# A minibinder against a tyrosine and its charged neighbours

A tyrosine sits on a helix among lysines and arginines in the CARD domain-containing protein of Plectus sambesii, the target of this 81-residue minibinder. Every structure and binding outcome here comes from computation, with no experiment behind it.

Target sequence: MDELKQKAIKRHYANLVKCMNPLYVMDHLAHLLSLEDMELIRDSSSRPDKNRALLTMLFRQGEELKPFECFVEALKKTNQNHGNLAKDIIETYEHENGGVLADVPRTSLPAGEKTEHGLQM

Starting binder: GGKMIEFNLVIVKNVDDKWIGLLWNLYEDLIIMISGPDLTPEELLELAKEELRKNGYDVDEKYEIVEKDDIFIYIKIYARR

Predicted structure:
Amino acid sequence: MDELKQKAIKRHYANLVKCMNPLYVMDHLAHLLSLEDMELIRDSSSRPDKNRALLTMLFRQGEELKPFECFVEALKKTNQNHGNLAKDIIETYEHENGGVLADVPRTSLPAGEKTEHGLQM
Amino acid sequence: GGKMIEFNLVIVKNVDDKWIGLLWNLYEDLIIMISGPDLTPEELLELAKEELRKNGYDVDEKYEIVEKDDIFIYIKIYARR
């Protein structure tokens, strides 16, 4: 994956690792992942570990396979909450990489930047 | 028992250019987001070790940097209970 696209995803890494549904998202990425890669993700012991493994494998994909574009589409196809993550990642990429700021008003949540002692398990 | 337990720590510079941490091992029922104003990666590592000590772990001085770039650090922290 292109380094600037990787950075846009990494800006949201904590939220993705904590909150993404790895098996549903992976179901929409089966054309990029080998059967061995999908087994390694399924065999990971927890949701954060599965999510980290999935992101690591996406980062290793060649840019010719368009792994960033496939990933944001997989998020959108999973459900609306994952679609919001995809929108945030796209906006981050465009903002940081000389894209014209989307003229859409900043009516999204006051930044998914709320960081605190986290979800109690 | 003194078995070695591995914890995952991710330190990342978020969209507001603030360093945050995520510390986890769900076998130990632990997932903690570490945040605050003007924290450095080094301070986040020490805060993560302190959180483990507060949870009753004896934290090893040695840790492993698995991956690092200008906005992202993945660390394995080792501890005993």
């Amino acid at each position: 994956m292109d380094e600037l696209k990787q950075k846009a995803i990494k800006r949201h890494y904590a939220n993705l690792v904590k909150c993404m549904n790895p098996l549903y998202v992976m179901d929409h990425l089966a054309h990029l992942l080998s059967l061995e890669d999908m087994e390694l993700i399924r065999d990971s012991s927890s949701r954060p570990d599965k999510n980290r493994a999935l992101l690591t494998m996406l980062f290793r994909q060649g840019e010719e396979l368009k792994p960033f574009e496939c990933f944001v589409e997989a998020l959108k196809k999973t459900n609306q909450n994952h679609g919001n993550l995809a929108k945030d990642i796209i906006e981050t990429y465009e903002h940081e990489n000389g894209g014209v700021l989307a003229d859409v008003p900043r009516t999204s949540l006051p930044a998914g930047e709320k960081t605190e002692h986290g979800l109690q398990m | 028992g003194g078995k070695m337990i591995e914890f995952n720590l991710v330190i990342v510079k978020n969209v507001d250019d603030k360093w945050i941490g995520l510390l986890w091992n769900l076998y130990e029922d632990l997932i903690i987001m570490i945040s605050g104003p003007d924290l450095t990666p080094e301070e986040l590592l020490e805060l993560a070790k302190e959180e483990l000590r507060k949870n009753g772990y004896d934290v090893d001085e040695k840790y492993e940097i698995v991956e690092k770039d200008d906005i992202f650090i993945y660390i394995k922290i080792y501890a005993r209970r």

Each variant is made from the current lead and compared with it. The starting binder is the first lead, and replacements are carried forward only when a variant outranks the lead.

## The binder's aromatic side chains

Might the W24Y variant be expected to bind the target more poorly?

Prediction: Yes, much poorer binding is expected. The binder's W24, on its second strand, lies against the target's V17, P48 and R52 and hydrogen-bonds to D49. With tyrosine, the binder has no reliable placement. The smaller ring probably cannot cover the same surface while offering that hydrogen bond.

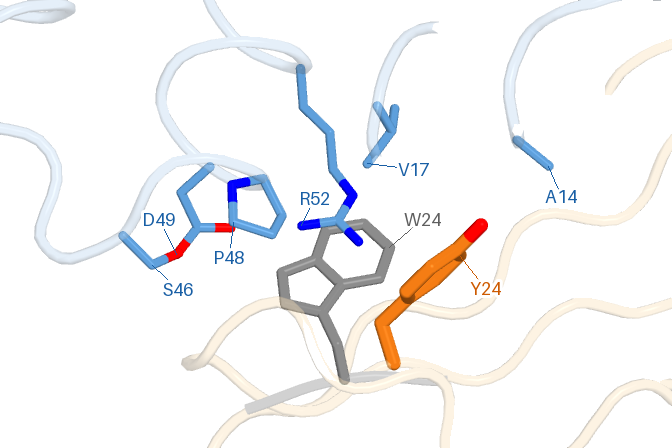
W24Y near the target's V17, P48, D49 and R52, with the old side chain gray, the new one orange and target residues blue. Only one of the repeated predictions is pictured each time, with dashes for its possible hydrogen bonds; the discussion ignores those that don't recur across predictions.

Would the F72Y variant bind the target more weakly than the current lead, or more strongly?

Prediction: Far more weakly, most likely. F72, on the binder's fifth strand, rests against the target's K10 and Y13, whereas the variant's position is uncertain. The added hydroxyl may be hard to accommodate in a spot suited to a nonpolar side chain.

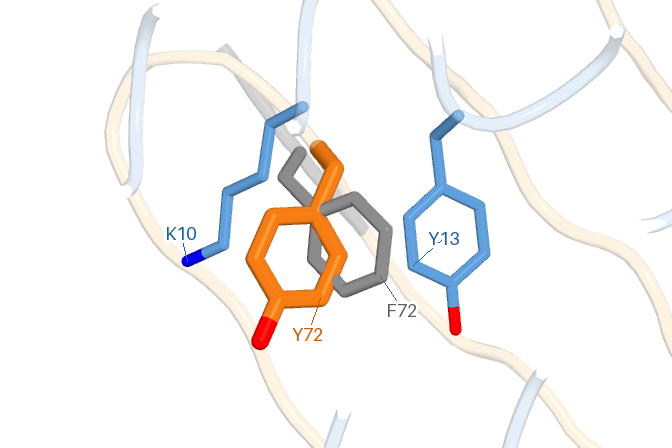
F72Y laid onto the earlier design's pose, beside the target's K10 and Y13.

## Along the target's basic helix

Tell me if I20N with M33L compromises predicted binding.

Prediction: Yes, severely. The binder's I20, on the second strand, only grazes the target's A14, while M33, on the third, sits against it. No dependable complex emerges for the pair. Asparagine adds polarity and leucine shortens the reach, but their effects cannot be separated.

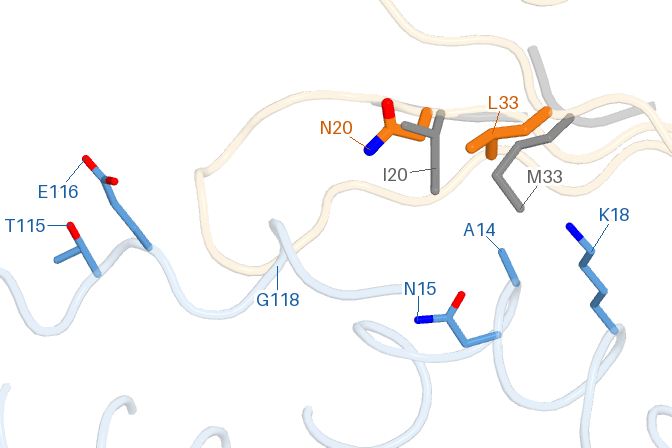
I20N and M33L near the target's A14, N15 and K18.

May I ask whether K13Q with I71F is bad news for modelled binding?

Prediction: Yes, very bad news. The binder's K13, on the first strand, hydrogen-bonds through its backbone to the target's R11, and loop residue I71 leans on the target's K7 and R11. The variant cannot be placed with confidence. A rigid ring might crowd those long side chains, though either replacement could contribute.

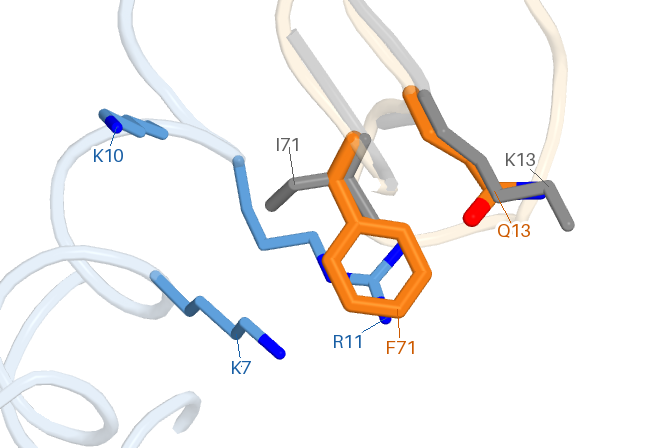
K13Q and I71F laid onto the earlier design's pose, with the target's K7, K10 and R11.

For E67D, which way does predicted binding move?

Prediction: Sharply downward. E67, on the binder's fourth strand, forms a salt bridge with the target's K10. Aspartate keeps the charge on a shorter arm, yet the binding arrangement becomes doubtful. That contact alone does not explain so large a drop.

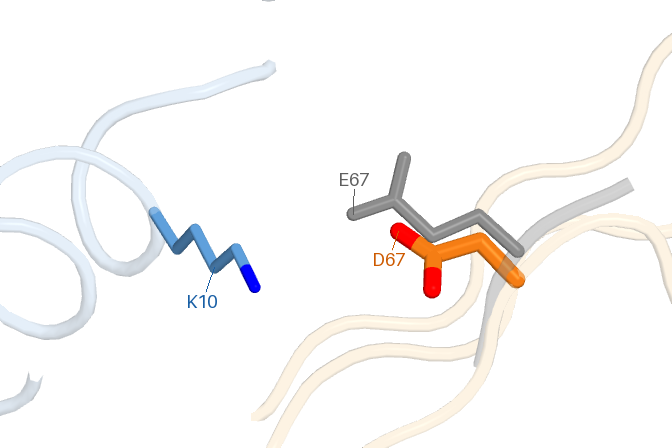
E67D beside the target's K10.

Might N14R be expected to make binding poorer?

Prediction: Yes, far poorer. The binder's N14, on the first strand, makes a backbone hydrogen bond to the target's R11. Arginine could in principle keep that bond, but the model finds no convincing fit. A positive charge so near R11 may be repelled.

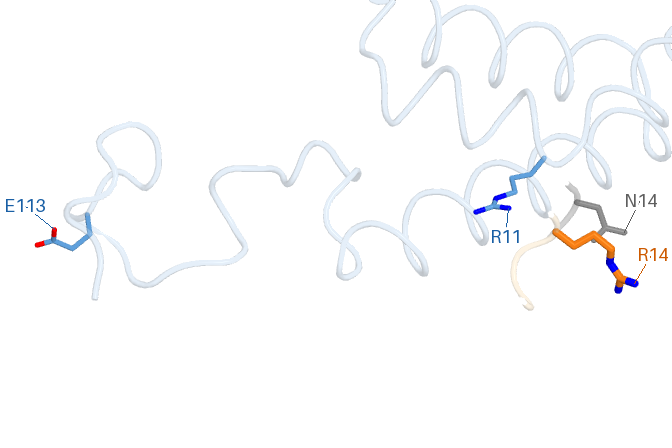
N14R with the target's R11 and E113.

Would the L22F variant bind more weakly or more strongly than the current lead?

Prediction: Much more weakly, in all likelihood. From the binder's second strand, L22 meets the target's small nonpolar A14 and V17. Phenylalanine leaves the docking unresolved, perhaps because its broad ring fits this patch less well than leucine does.

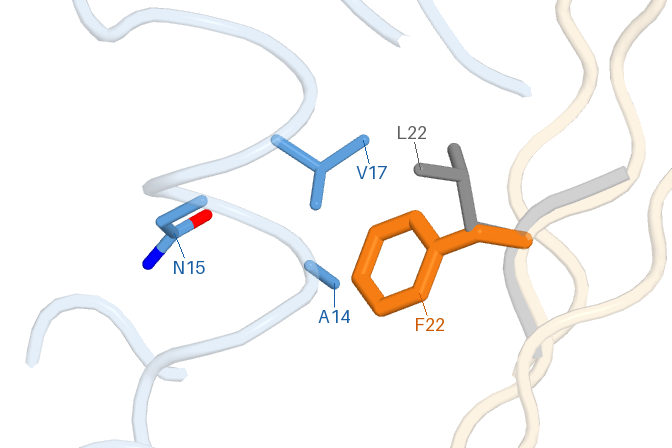
L22F laid onto the earlier design's pose, near the target's A14, N15 and V17.

Does V12K with E51Q compromise predicted binding?

Prediction: Yes, heavily. The binder's V12, on the first strand, brushes the target's K10 and R11, and E51, in the binder's helix, has no lasting target contact. The variant's pose is unreliable. Both replacements make the binder more positive, which may suit this basic site poorly, but neither is tested alone.

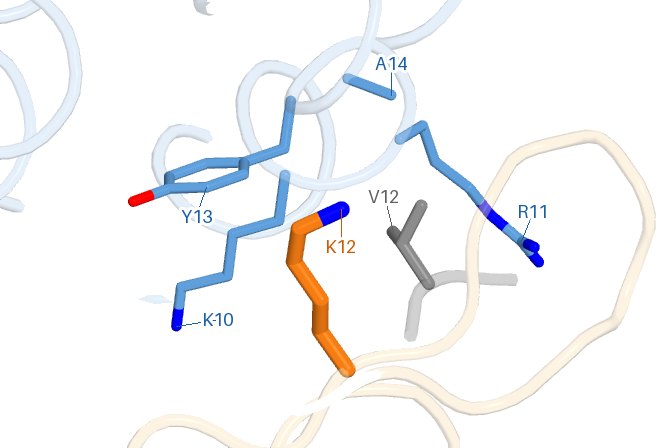
V12K near the target's K10, R11, Y13 and A14.

Is D16T with I71V bad news for modelled binding?

Prediction: Yes, seriously so. Both positions lie in binder loops, D16 making no regular target contact and I71 touching the target's K7 and R11. No trustworthy placement remains. The pair removes a negative charge and trims a nonpolar contact, and either loss could matter.

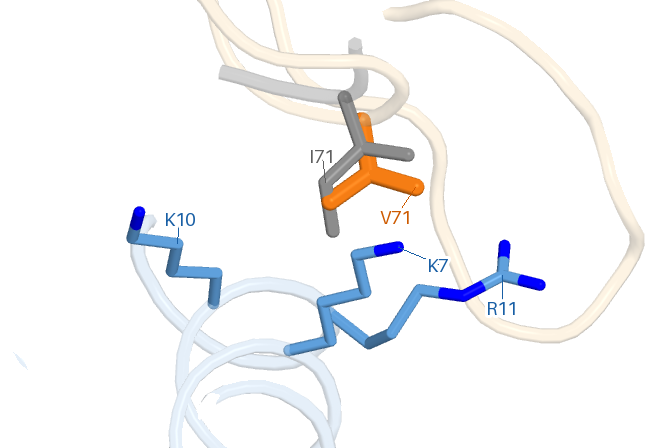
I71V beside the target's K7, K10 and R11.

## The first two strands and their surroundings

For L22V, what is the direction of any predicted change in binding?

Prediction: Downward, though less steeply than with L22F. Valine is shorter than the binder's L22 and may fall short of the target's A14 and V17, although the variant's pose is too uncertain to show this. With larger and smaller side chains both losing, leucine's size and shape seem to matter.

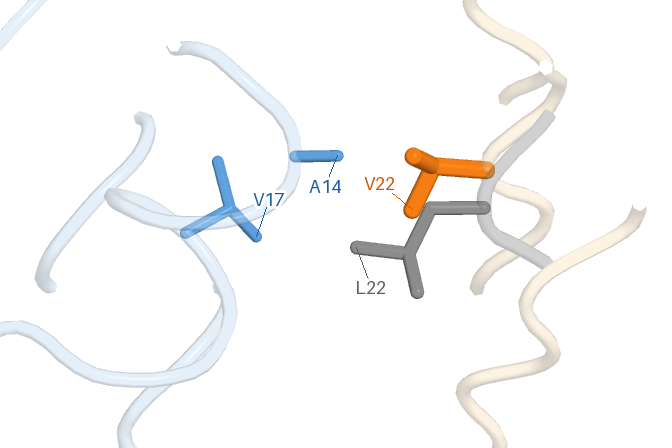
L22V facing the target's A14 and V17.

Might the variant with V10R and V12W be expected to bind more poorly?

Prediction: Yes, by a wide margin. On the binder's first strand, V10 rests on the target's Y13, and V12 lightly touches K10 and R11. The variant settles into no clear position. Bulk, added positive charge or both may interfere where the compact valines fit.

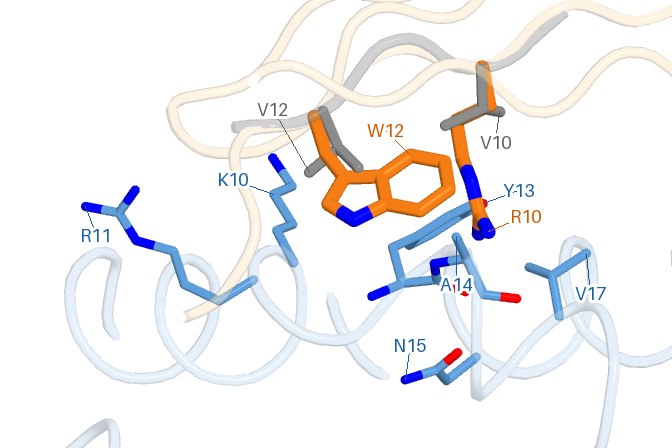
V10R and V12W laid onto the earlier design's pose, near the target's K10, R11, Y13 and A14.

Would K13Q alone give weaker or stronger binding than the current lead?

Prediction: Weaker, most likely, and with a doubtful pose. The binder's K13 reaches the target's R11 through its backbone, which glutamine shares, so the contact does not explain the loss. The larger drop for K13Q with I71F suggests that I71F does further harm there.

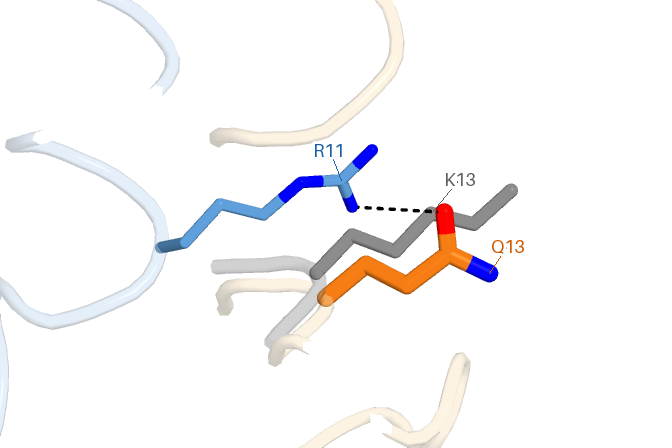
K13Q beside the target's R11.

Tell me if V15I with F72Y compromises predicted binding.

Prediction: It does, greatly. The binder's loop residue V15 nestles against the target's R11, H12 and T92, while F72 meets K10 and Y13. The new complex is poorly defined. F72Y alone already causes a large predicted loss, so little can be learned about V15I.

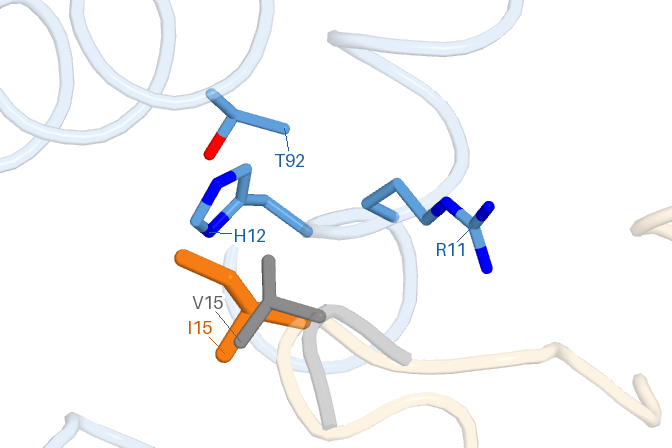
V15I laid onto the earlier design's pose, with the target's R11, H12 and T92.

## Around the third strand and across the sheet

May I ask whether S35Y is bad news for modelled binding?

Prediction: Yes, very bad news. S35 lies in a binder loop without any consistent target contact, and the tyrosine variant has no credible pose. The contacts offer no explanation, though a large ring might disturb the loop.

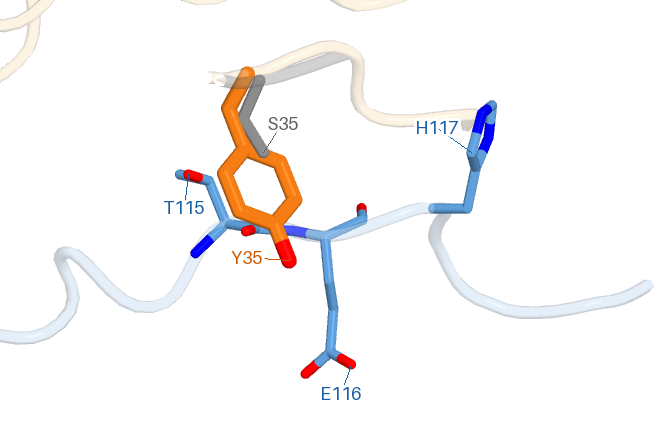
S35Y laid onto the earlier design's pose, near the target's T115, E116 and H117.

For I32L with M33R, which way does predicted binding move?

Prediction: Steeply downward. On the binder's third strand, I32 makes no sustained target contact and M33 touches the target's A14. The variant's placement is uncertain. Arginine would bring positive charge near the target's K18, a plausible penalty, although I32L may share the responsibility.

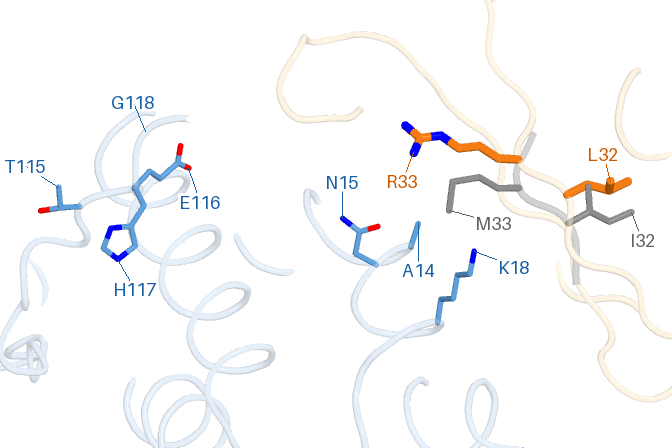
I32L and M33R near the target's A14, N15 and K18.

Might the D17N variant be expected to bind more poorly?

Prediction: Yes, poorer binding is expected. D17, on the binder's second strand, forms a salt bridge with the target's R11. Asparagine yields no secure pose. It has nearly the same shape but no charge, suggesting that the attraction to R11 is what counts.

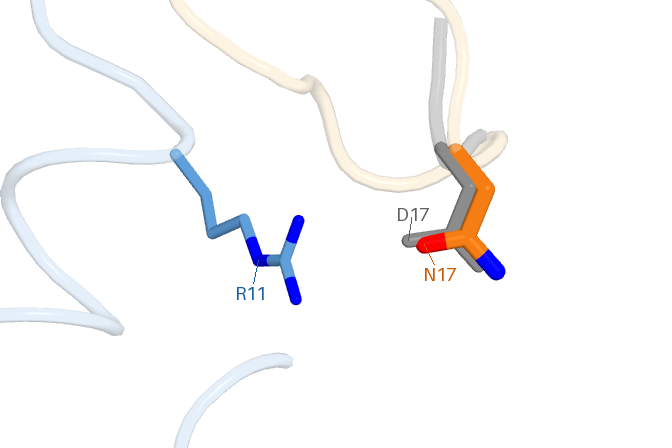
D17N beside the target's R11.

Would the Y27D variant bind more weakly or more strongly than the current lead?

Prediction: More weakly, most likely. The binder's loop residue Y27 lies against S45 in a target loop. With aspartate, the docking is unsettled. A short, charged side chain probably cannot replace the ring's broad contact, even on a site rich in positive charge. The starting binder is still the lead.

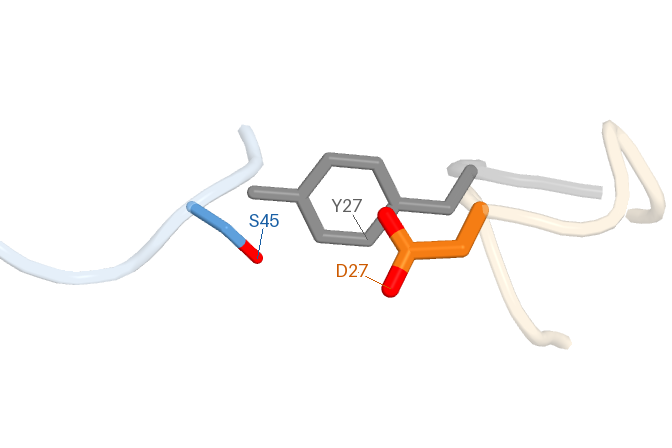
Y27D beside the target's S45.

Does L30I with F72M compromise predicted binding?

Prediction: No, it strengthens it. Position 30, in a binder loop, has no persistent target contact before or after. The binder's M72 meets the target's K10 and Y13, as F72 does. The binder's L22 gains contact with the target's K18 and I71 with K10, while the salt bridge from E67 to K10 disappears, so that bridge appears dispensable.

Flexible, nonpolar methionine may adapt to the target's lysine and tyrosine better than a ring does, but neither replacement is isolated, so the credit belongs to the pair. Both are carried forward in the new lead.

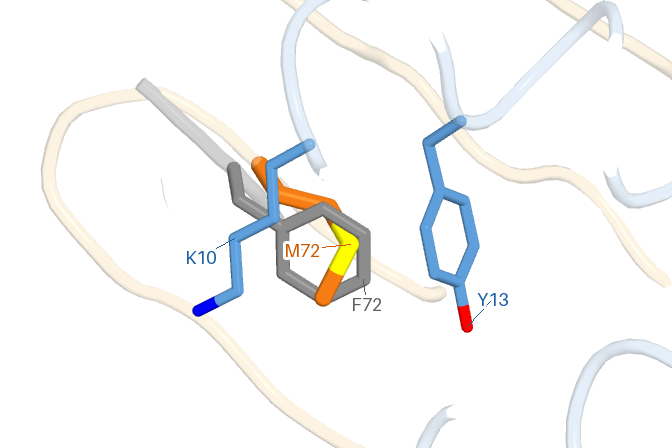
F72M against the target's K10 and Y13.

Is M33E bad news for modelled binding?

Prediction: No, it is very good news. On the binder's third strand, M33 touches the target's A14, whereas E33 lies along the target's K18 and forms a salt bridge with it. The binder's V15 loses its contact with the target's T92.

Glutamate seems to suit this spot because its carbon chain can rest on the lysine while its negative tip pairs with the charge. That fits the losses of the variants containing leucine or arginine here, although each carries a second replacement. M33E is kept.

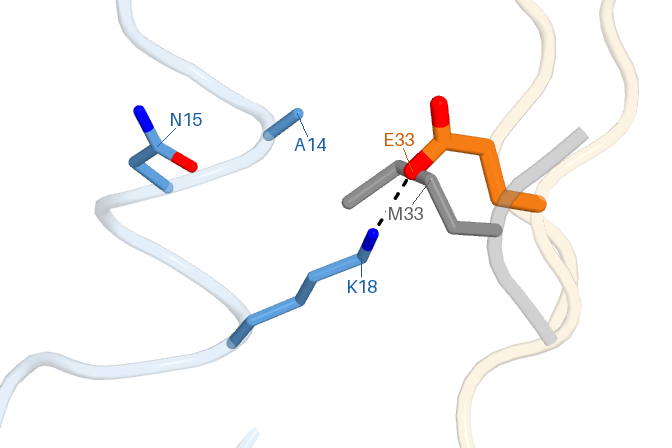
M33E near the target's A14, N15 and K18.

## The whole interface

The best design overall combines L30I, M33E and F72M. It is predicted to bind far better than the starting binder, and its interface is modelled with confidence.

Final binder: GGKMIEFNLVIVKNVDDKWIGLLWNLYEDIIIEISGPDLTPEELLELAKEELRKNGYDVDEKYEIVEKDDIMIYIKIYARR

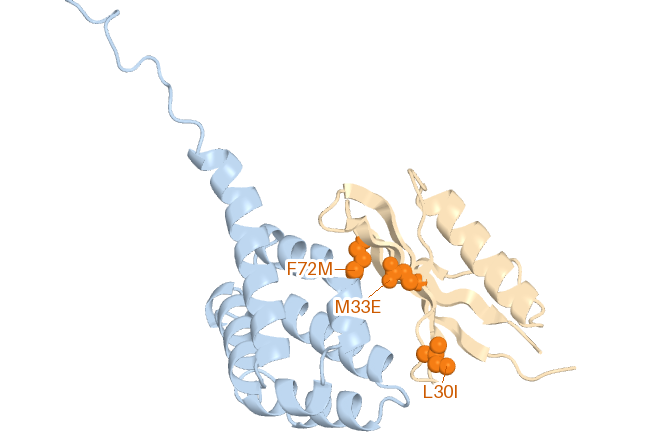
The final complex, with the target pale blue, the binder pale orange and the side chains that differ from the start shown as orange spheres.

## What this target wants from a binder

The predictions favor a nonpolar centre bordered by well-placed acids. In the final model, the binder's V10, V12, L22 and M72 gather around the target's Y13, with L22 also covering A14. Leucine is preferred at 22 over phenylalanine or valine, and methionine at 72 does well in the company of I30. The binder's I31 meets the target's V17, K18 and P48, and I71 meets K7 and K10.

The binder's D17, E33 and D69 pair with the target's R11, K18 and K10, respectively. Single replacements support the negative charge at 17 and 33, while D69 is untested.

Toward the target's loop and the helix after it, the predictions favor keeping the binder's large aromatics: W24 against P48 and R52, and Y27 against S45. The binder's Y74, also untested, hydrogen-bonds to the target's R52, and L26 makes a backbone-to-backbone hydrogen bond with the target's S46.

The predictions argue against added positive charge facing the basic helix, most directly at binder position 14, and against tyrosine at 24 or 72. They also disfavor K13Q, E67D and S35Y, for reasons the contacts leave unclear, so a replacement that looks mild or lies outside the contacts cannot be assumed harmless.